# Mutating a minibinder against an NLI interacting factor-like phosphatase

A tryptophan sits on a helix at this site, among aromatic and acidic neighbors. The target is an NLI interacting factor-like phosphatase from Comamonadaceae, possibly one domain of the protein, and the binder has 63 residues. All structures and binding verdicts here are computed, not measured.

Target: MAEATSRHDALGRTGDSSELLFLDIDGVLHPVGVDYSFSSRFFSHLPRLEALLREFESVDVVISSDWRLAESIEQLQRYFSADIRHRIIGATPQIDPNATVHYRRQLEIQAWLDGNGRRVAEWVALDDWPESFEAGFARLVLTDPKQAFDQDSFQELRSHFLRFAAER

Starting binder: SDVEIVIRVVRRMADAARRRGRPKYSIETYAAVIRELKERLGPKKARRYEAFAYFLLKRALRQ

Mutations are always in the binder, and the residues they touch belong to the target. Binder positions 3 to 7 lie in helix 1, position 27 in helix 2, and positions 47 to 59 in helix 3. Each design is built on, and compared with, the best design so far.

## R47Y and F55L

Problem: R47 rests on target G33, and F55 on target F42, F43, W67 and Y79. Do R47Y and F55L undermine predicted binding?

Solution: Yes, severely, and the model cannot place the binder confidently. Leucine may underfill the aromatic cluster, though either mutation could be responsible.

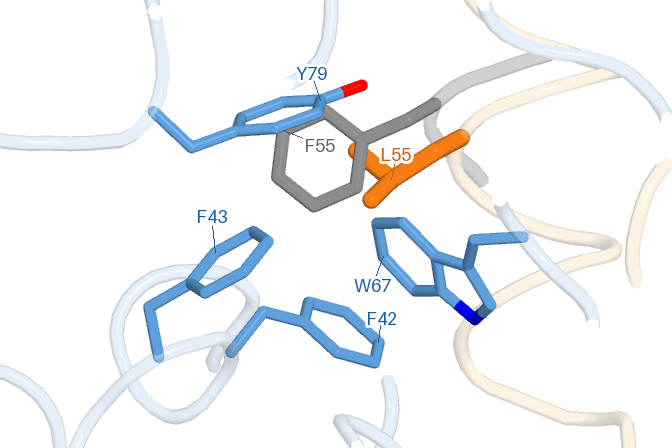
F55L beside target F42, F43, W67 and Y79, with the old side chain gray, the new one orange and target residues blue. Dashes in these pictures mark polar contacts in a single prediction; the text goes by what most predictions agree on, which may be fewer bonds.

## F55M

Problem: F55 lies in that aromatic cluster. Would ordering F55M give a better predicted binder?

Solution: No, a worse one. M55 keeps W67 and reaches E71 but loses F42, F43 and Y79. A flexible chain probably cannot replace the ring's broad face.

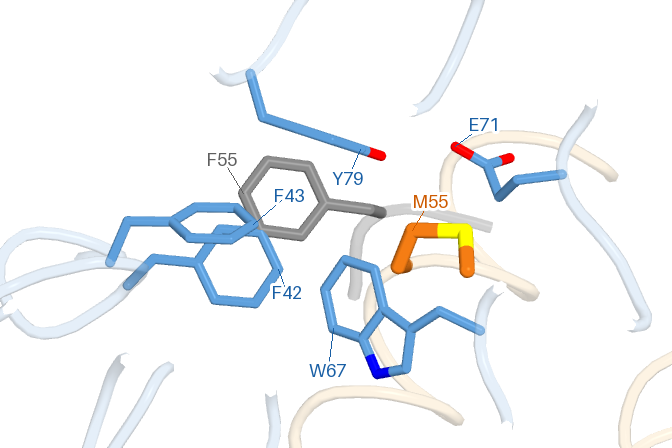
F55M with target F42, F43, W67, E71 and Y79.

## R48E and R59K

Problem: R48 touches target V32 and forms a salt bridge with D128, while R59 pairs with E71. Is R48E with R59K a predicted gain, loss or neutral change?

Solution: A large loss, with no reliable pose. Glutamate may repel D128, but its effect is not isolated.

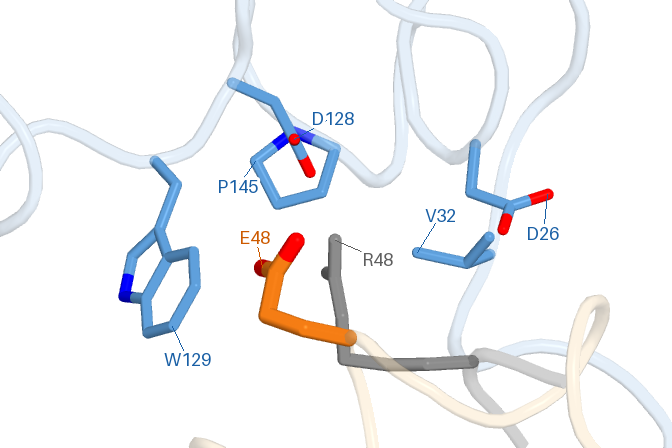
R48E with target V32, D128 and W129.

## A51P, F52M and R59Y

Problem: A51 touches target H30, F42 and W67, F52 touches W67 and A70, and R59 pairs with E71. How do A51P, F52M and R59Y rate for predicted binding?

Solution: Beneficial, most likely, and all carry forward. P51 adds Y36, M52 lies against D66 and W67, and Y59 gives up the salt bridge and grazes Q75. Closer packing may help, but no single mutation can take the credit.

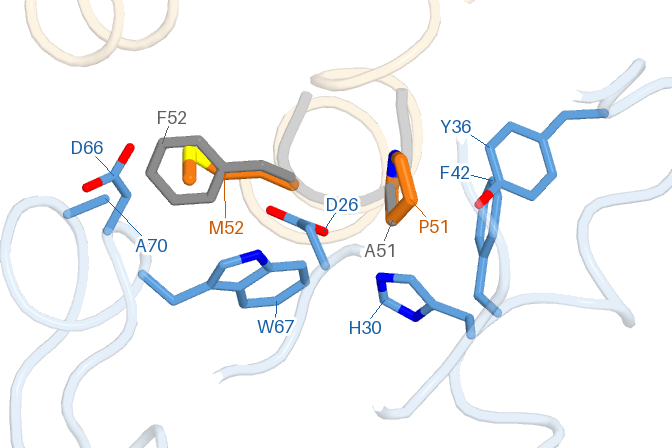
A51P and F52M with target H30, Y36, F42, D66 and W67.

## V3L and Y54M

Problem: V3 contacts target D66 and L69, and Y54 contacts S39 and F42. Do V3L and Y54M undermine the modeled interface?

Solution: Yes, badly, leaving the pose uncertain. Leucine may crowd its patch, or methionine may be a poor substitute for the ring.

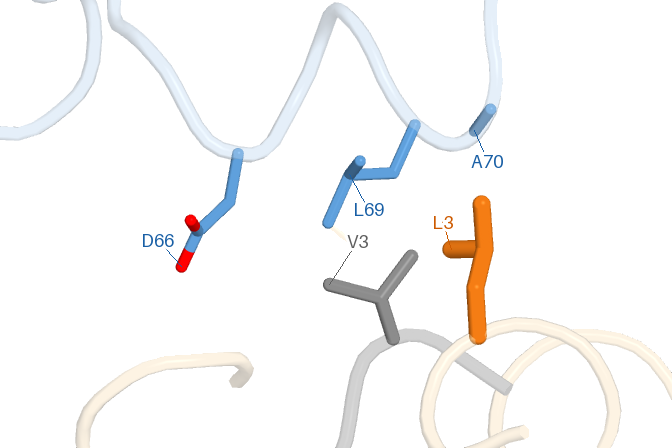
V3L with target D66, L69 and A70.

## Y54H

Problem: Y54 sits against target S39 and F42. Would Y54H be expected to bind better?

Solution: No, much worse, with no dependable placement. Histidine is smaller and more polar, so it probably covers this surface less well.

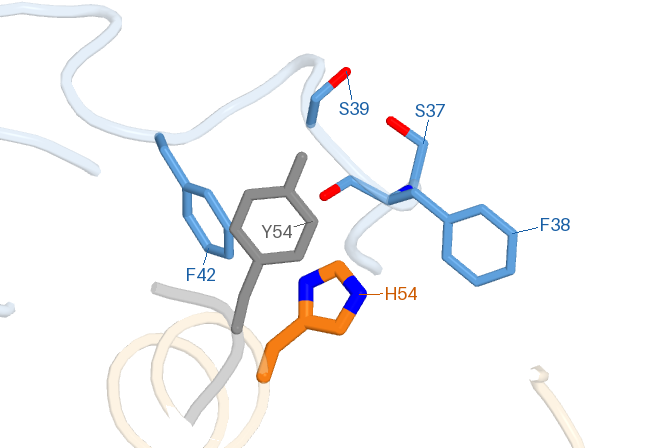
Y54H with target S37, F38, S39 and F42.

## E50K

Problem: E50 leans on target Y36. Is E50K a predicted gain, loss or neutral change?

Solution: A large loss, and no convincing pose emerges. The charge reversal may be to blame, though the Y36 contact does not explain why.

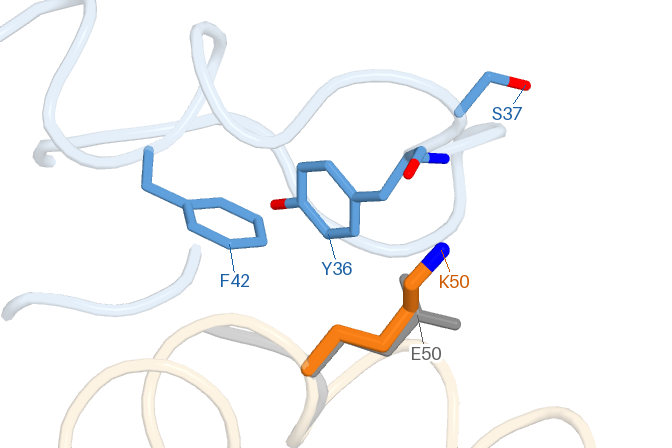
E50K laid onto the earlier pose, with target Y36, S37 and F42.

## E4N and R47E

Problem: E4 has no steady target contact, and R47 touches target G33. How do E4N and R47E rate in the model?

Solution: Probably beneficial, and both are kept. N4 still has no steady partner and E47 still touches G33, so the contacts leave the gain unexplained.

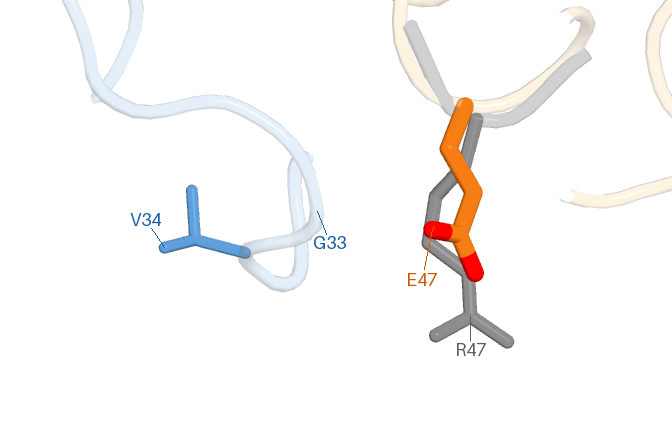
R47E with target G33 and V34.

## V3M, I27M and L56M

Problem: V3 meets target D66, L69 and A70, I27 has no steady partner, and L56 touches target E71. Do V3M, I27M and L56M undermine predicted binding?

Solution: Yes, greatly, and the binder finds no clear position. Position 3 may lack room for a longer chain, though the other mutations could contribute.

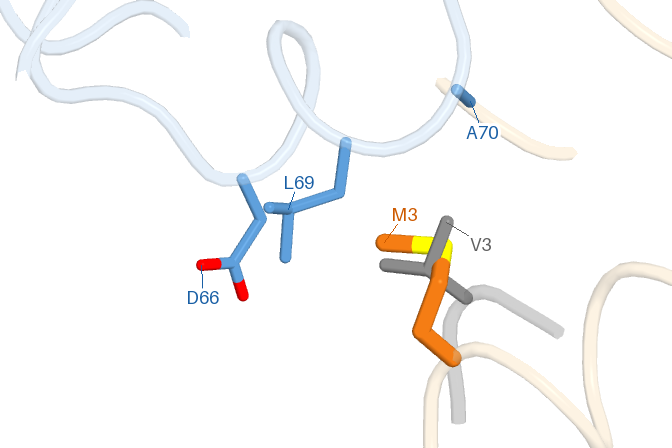
V3M with target D66, L69 and A70.

## Y54H alongside N4 and E47

Problem: Y54 still touches target S39 and F42. Would Y54H give a better predicted binder in this background?

Solution: No, a far worse one. H54 hydrogen-bonds to the target's Y36 backbone and touches Y36, S37 and F42, but leaves S39. Binder P51 also loses W67, suggesting that the new bond comes at the cost of central packing.

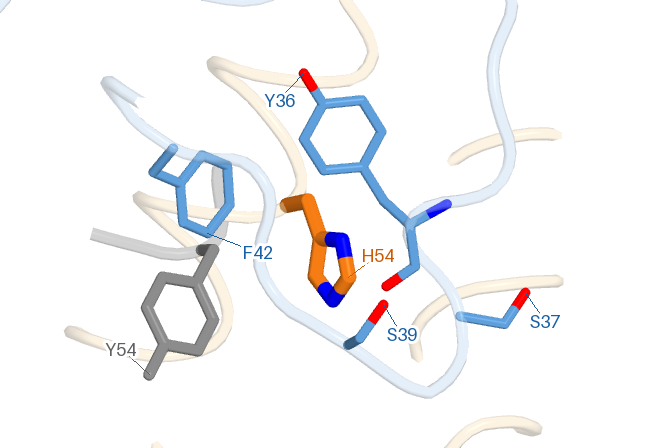
Y54H with target Y36, S37, S39 and F42.

## I7E and M52Y

Problem: I7 covers target A70, and M52 meets D66 and W67. Is I7E with M52Y a predicted gain, loss or neutral change?

Solution: A heavy loss, without a trustworthy pose. Either a charge against nonpolar A70 or a hydroxyl crowded beside W67 could be the cause.

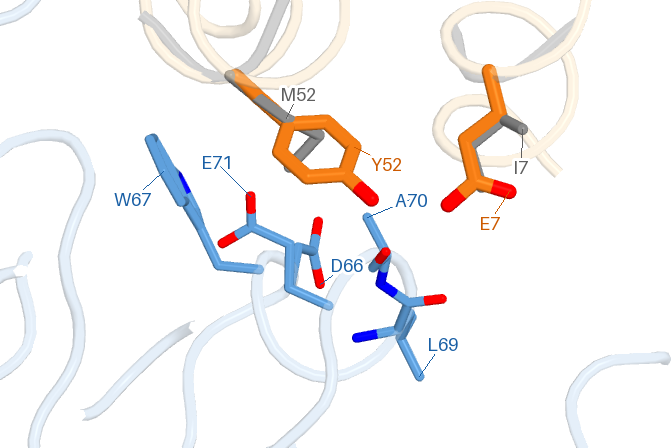
M52Y and I7E laid onto the earlier pose, with target D66, W67 and A70.

## E47F and Y59F

Problem: E47 touches target G33, while Y59 now contacts Q75 and Y79, hydrogen-bonding to the latter. How do E47F and Y59F rate for predicted binding?

Solution: Very harmful, most likely. The pose shifts: F47 touches V32, G33 and K146, F59 has no steady contact, and binder P51 leaves F42 and W67. The added ring or the lost hydroxyl may unseat helix 3.

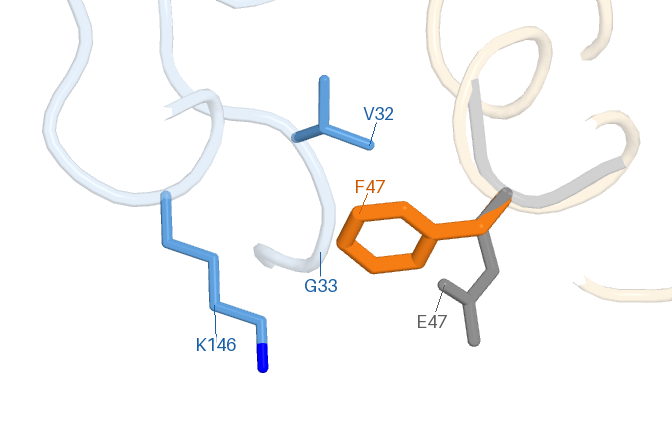
E47F with target V32, G33 and K146, the old binder laid onto the new pose.

## E47D, E50N and P51T

Problem: E47 touches target G33, E50 touches Y36, and P51 meets H30, F42 and W67. Do E47D, E50N and P51T undermine predicted binding?

Solution: No, they keep pace, but are not retained. D47 holds G33, N50 only brushes V34 and F42, and T51 keeps proline's partners while hydrogen-bonding to H30. Threonine seems compact enough to fit.

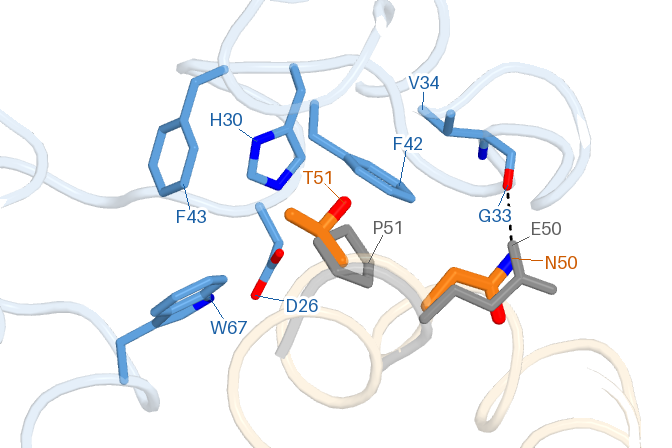
P51T and E50N with target H30, V34, F42 and W67.

## E47L and R48Q

Problem: E47 rests on target G33, while R48 touches V32 and pairs with D128. Would E47L with R48Q be expected to bind better?

Solution: No, far worse, and the pose is unresolved. Neutral glutamine cannot form the salt bridge, a plausible cause, though leucine may also cost something.

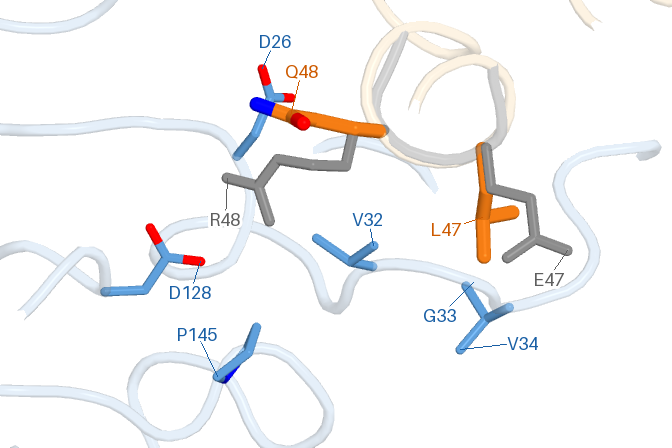
R48Q and E47L laid onto the earlier pose, with target V32, G33 and D128.

## I27R, P51M and M52T

Problem: I27 lacks a steady partner, P51 meets target H30, F42 and W67, and M52 meets D66 and W67. Are I27R, P51M and M52T together a predicted gain, loss or neutral change?

Solution: A large loss, with no secure placement. Methionine may overfill position 51, or threonine may fall short of W67.

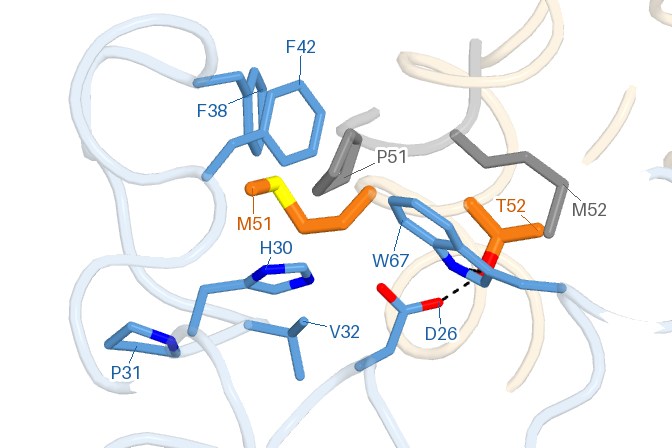
P51M and M52T with target H30, F42 and W67.

## P51D

Problem: P51 nestles among target H30, F42 and W67. How does P51D rate in the model?

Solution: Very harmful, most likely, and no firm pose appears. Burying a charge among these rings, near the target's acidic D26, is probably costly.

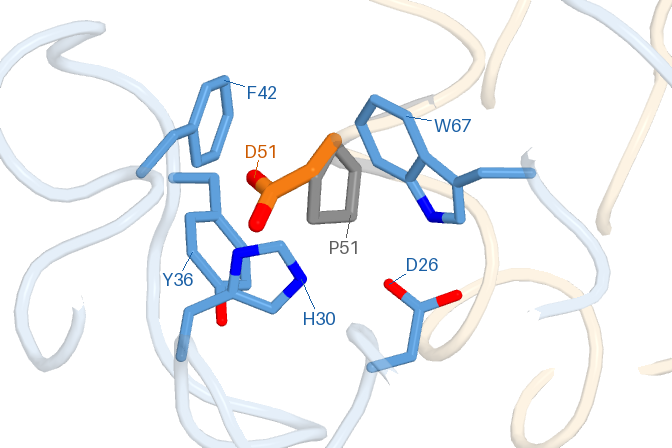
P51D laid onto the earlier pose, with target D26, H30, F42 and W67.

## V3P, R48K and Y54H

Problem: V3 contacts target D66, L69 and A70, R48 contacts V32 and D128, and Y54 contacts S39 and F42. Do V3P, R48K and Y54H undermine predicted binding?

Solution: Yes, sharply. P3 loses A70, K48 touches W129 with no salt bridge, and H54 keeps only F42. Y54H is damaging alone, so lysine's share is unclear.

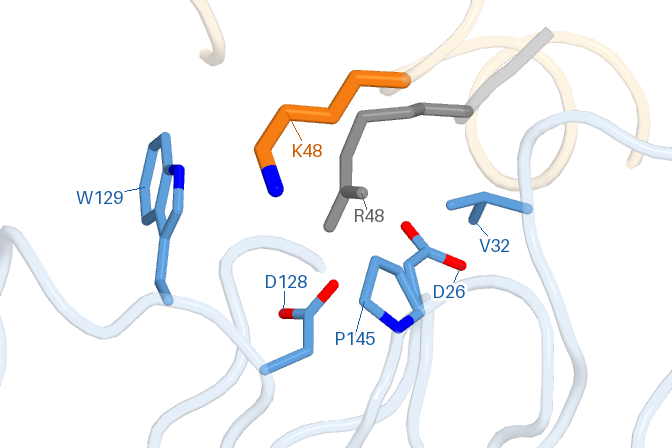
R48K with target V32, D128 and W129.

## V3F and P51E

Problem: V3 lies on target D66, L69 and A70, and P51 on H30, F42 and W67. Would V3F with P51E give a better predicted binder?

Solution: No, a much poorer one, with no credible pose. Glutamate likely shares aspartate's problem, and phenylalanine may be too bulky.

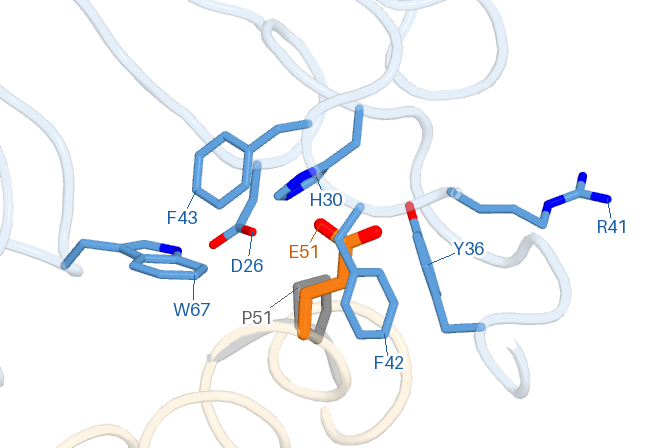
P51E laid onto the earlier pose, with target D26, H30, F42 and W67.

## P51A

Problem: P51 touches target H30, F42 and W67. Is P51A a predicted gain, loss or neutral change?

Solution: A gain, and it is kept. A51 has the same partners, while binder E47 leaves G33. Alanine may simply suit a helix better, which suggests that the earlier gain with A51P comes from F52M, R59Y or both.

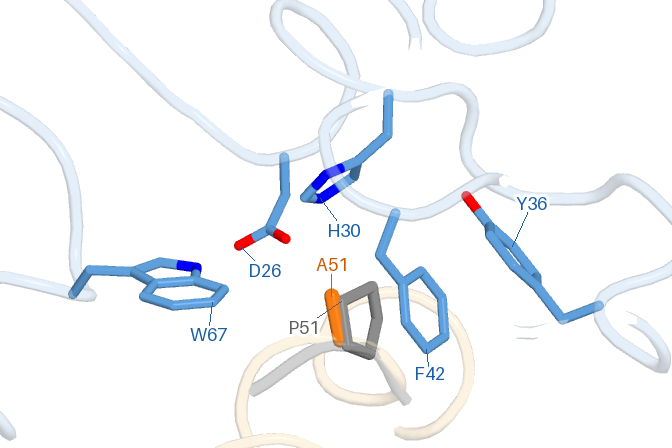
P51A with target H30, F42 and W67.

## What this target wants from a binder

The best design overall carries E4N, R47E, F52M and R59Y. It has a confidently modeled interface and is predicted to bind far better than the starting binder.

Final binder: SDVNIVIRVVRRMADAARRRGRPKYSIETYAAVIRELKERLGPKKAERYEAMAYFLLKYALRQ

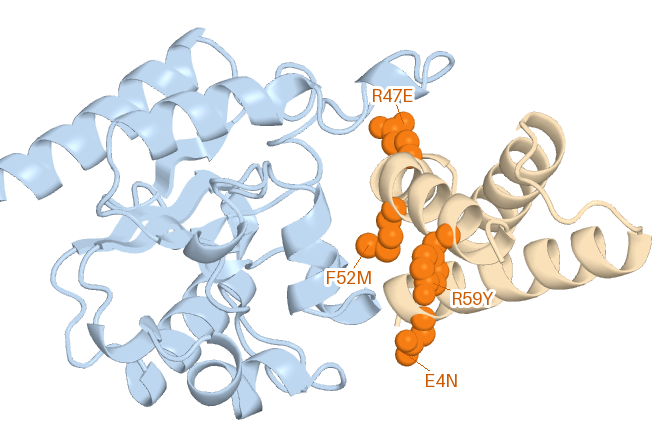
The final complex, with the target pale blue, the binder pale orange and side chains that differ from the start as orange spheres.

The predictions favor an interface carried by binder helix 3. Position 51 suits a small, uncharged side chain, preferably alanine, against target H30, F42 and W67. F55 supplies a ring for the target's aromatic cluster, and Y54 covers target F42 while hydrogen-bonding to S39. R48 pairs with target D128, Y49 hydrogen-bonds to D66, and M52 lies against D66 and W67. On helix 1, nonpolar V3 and I7 cover the patch around target A70.

The predictions argue against aspartate at 51, lysine at 50, histidine at 54 and methionine at 55, each tested alone. Designs that replace R48, enlarge V3 or put a large hydrophobic group at 47 also fare poorly, but those mutations always come with others, so the warnings are less certain.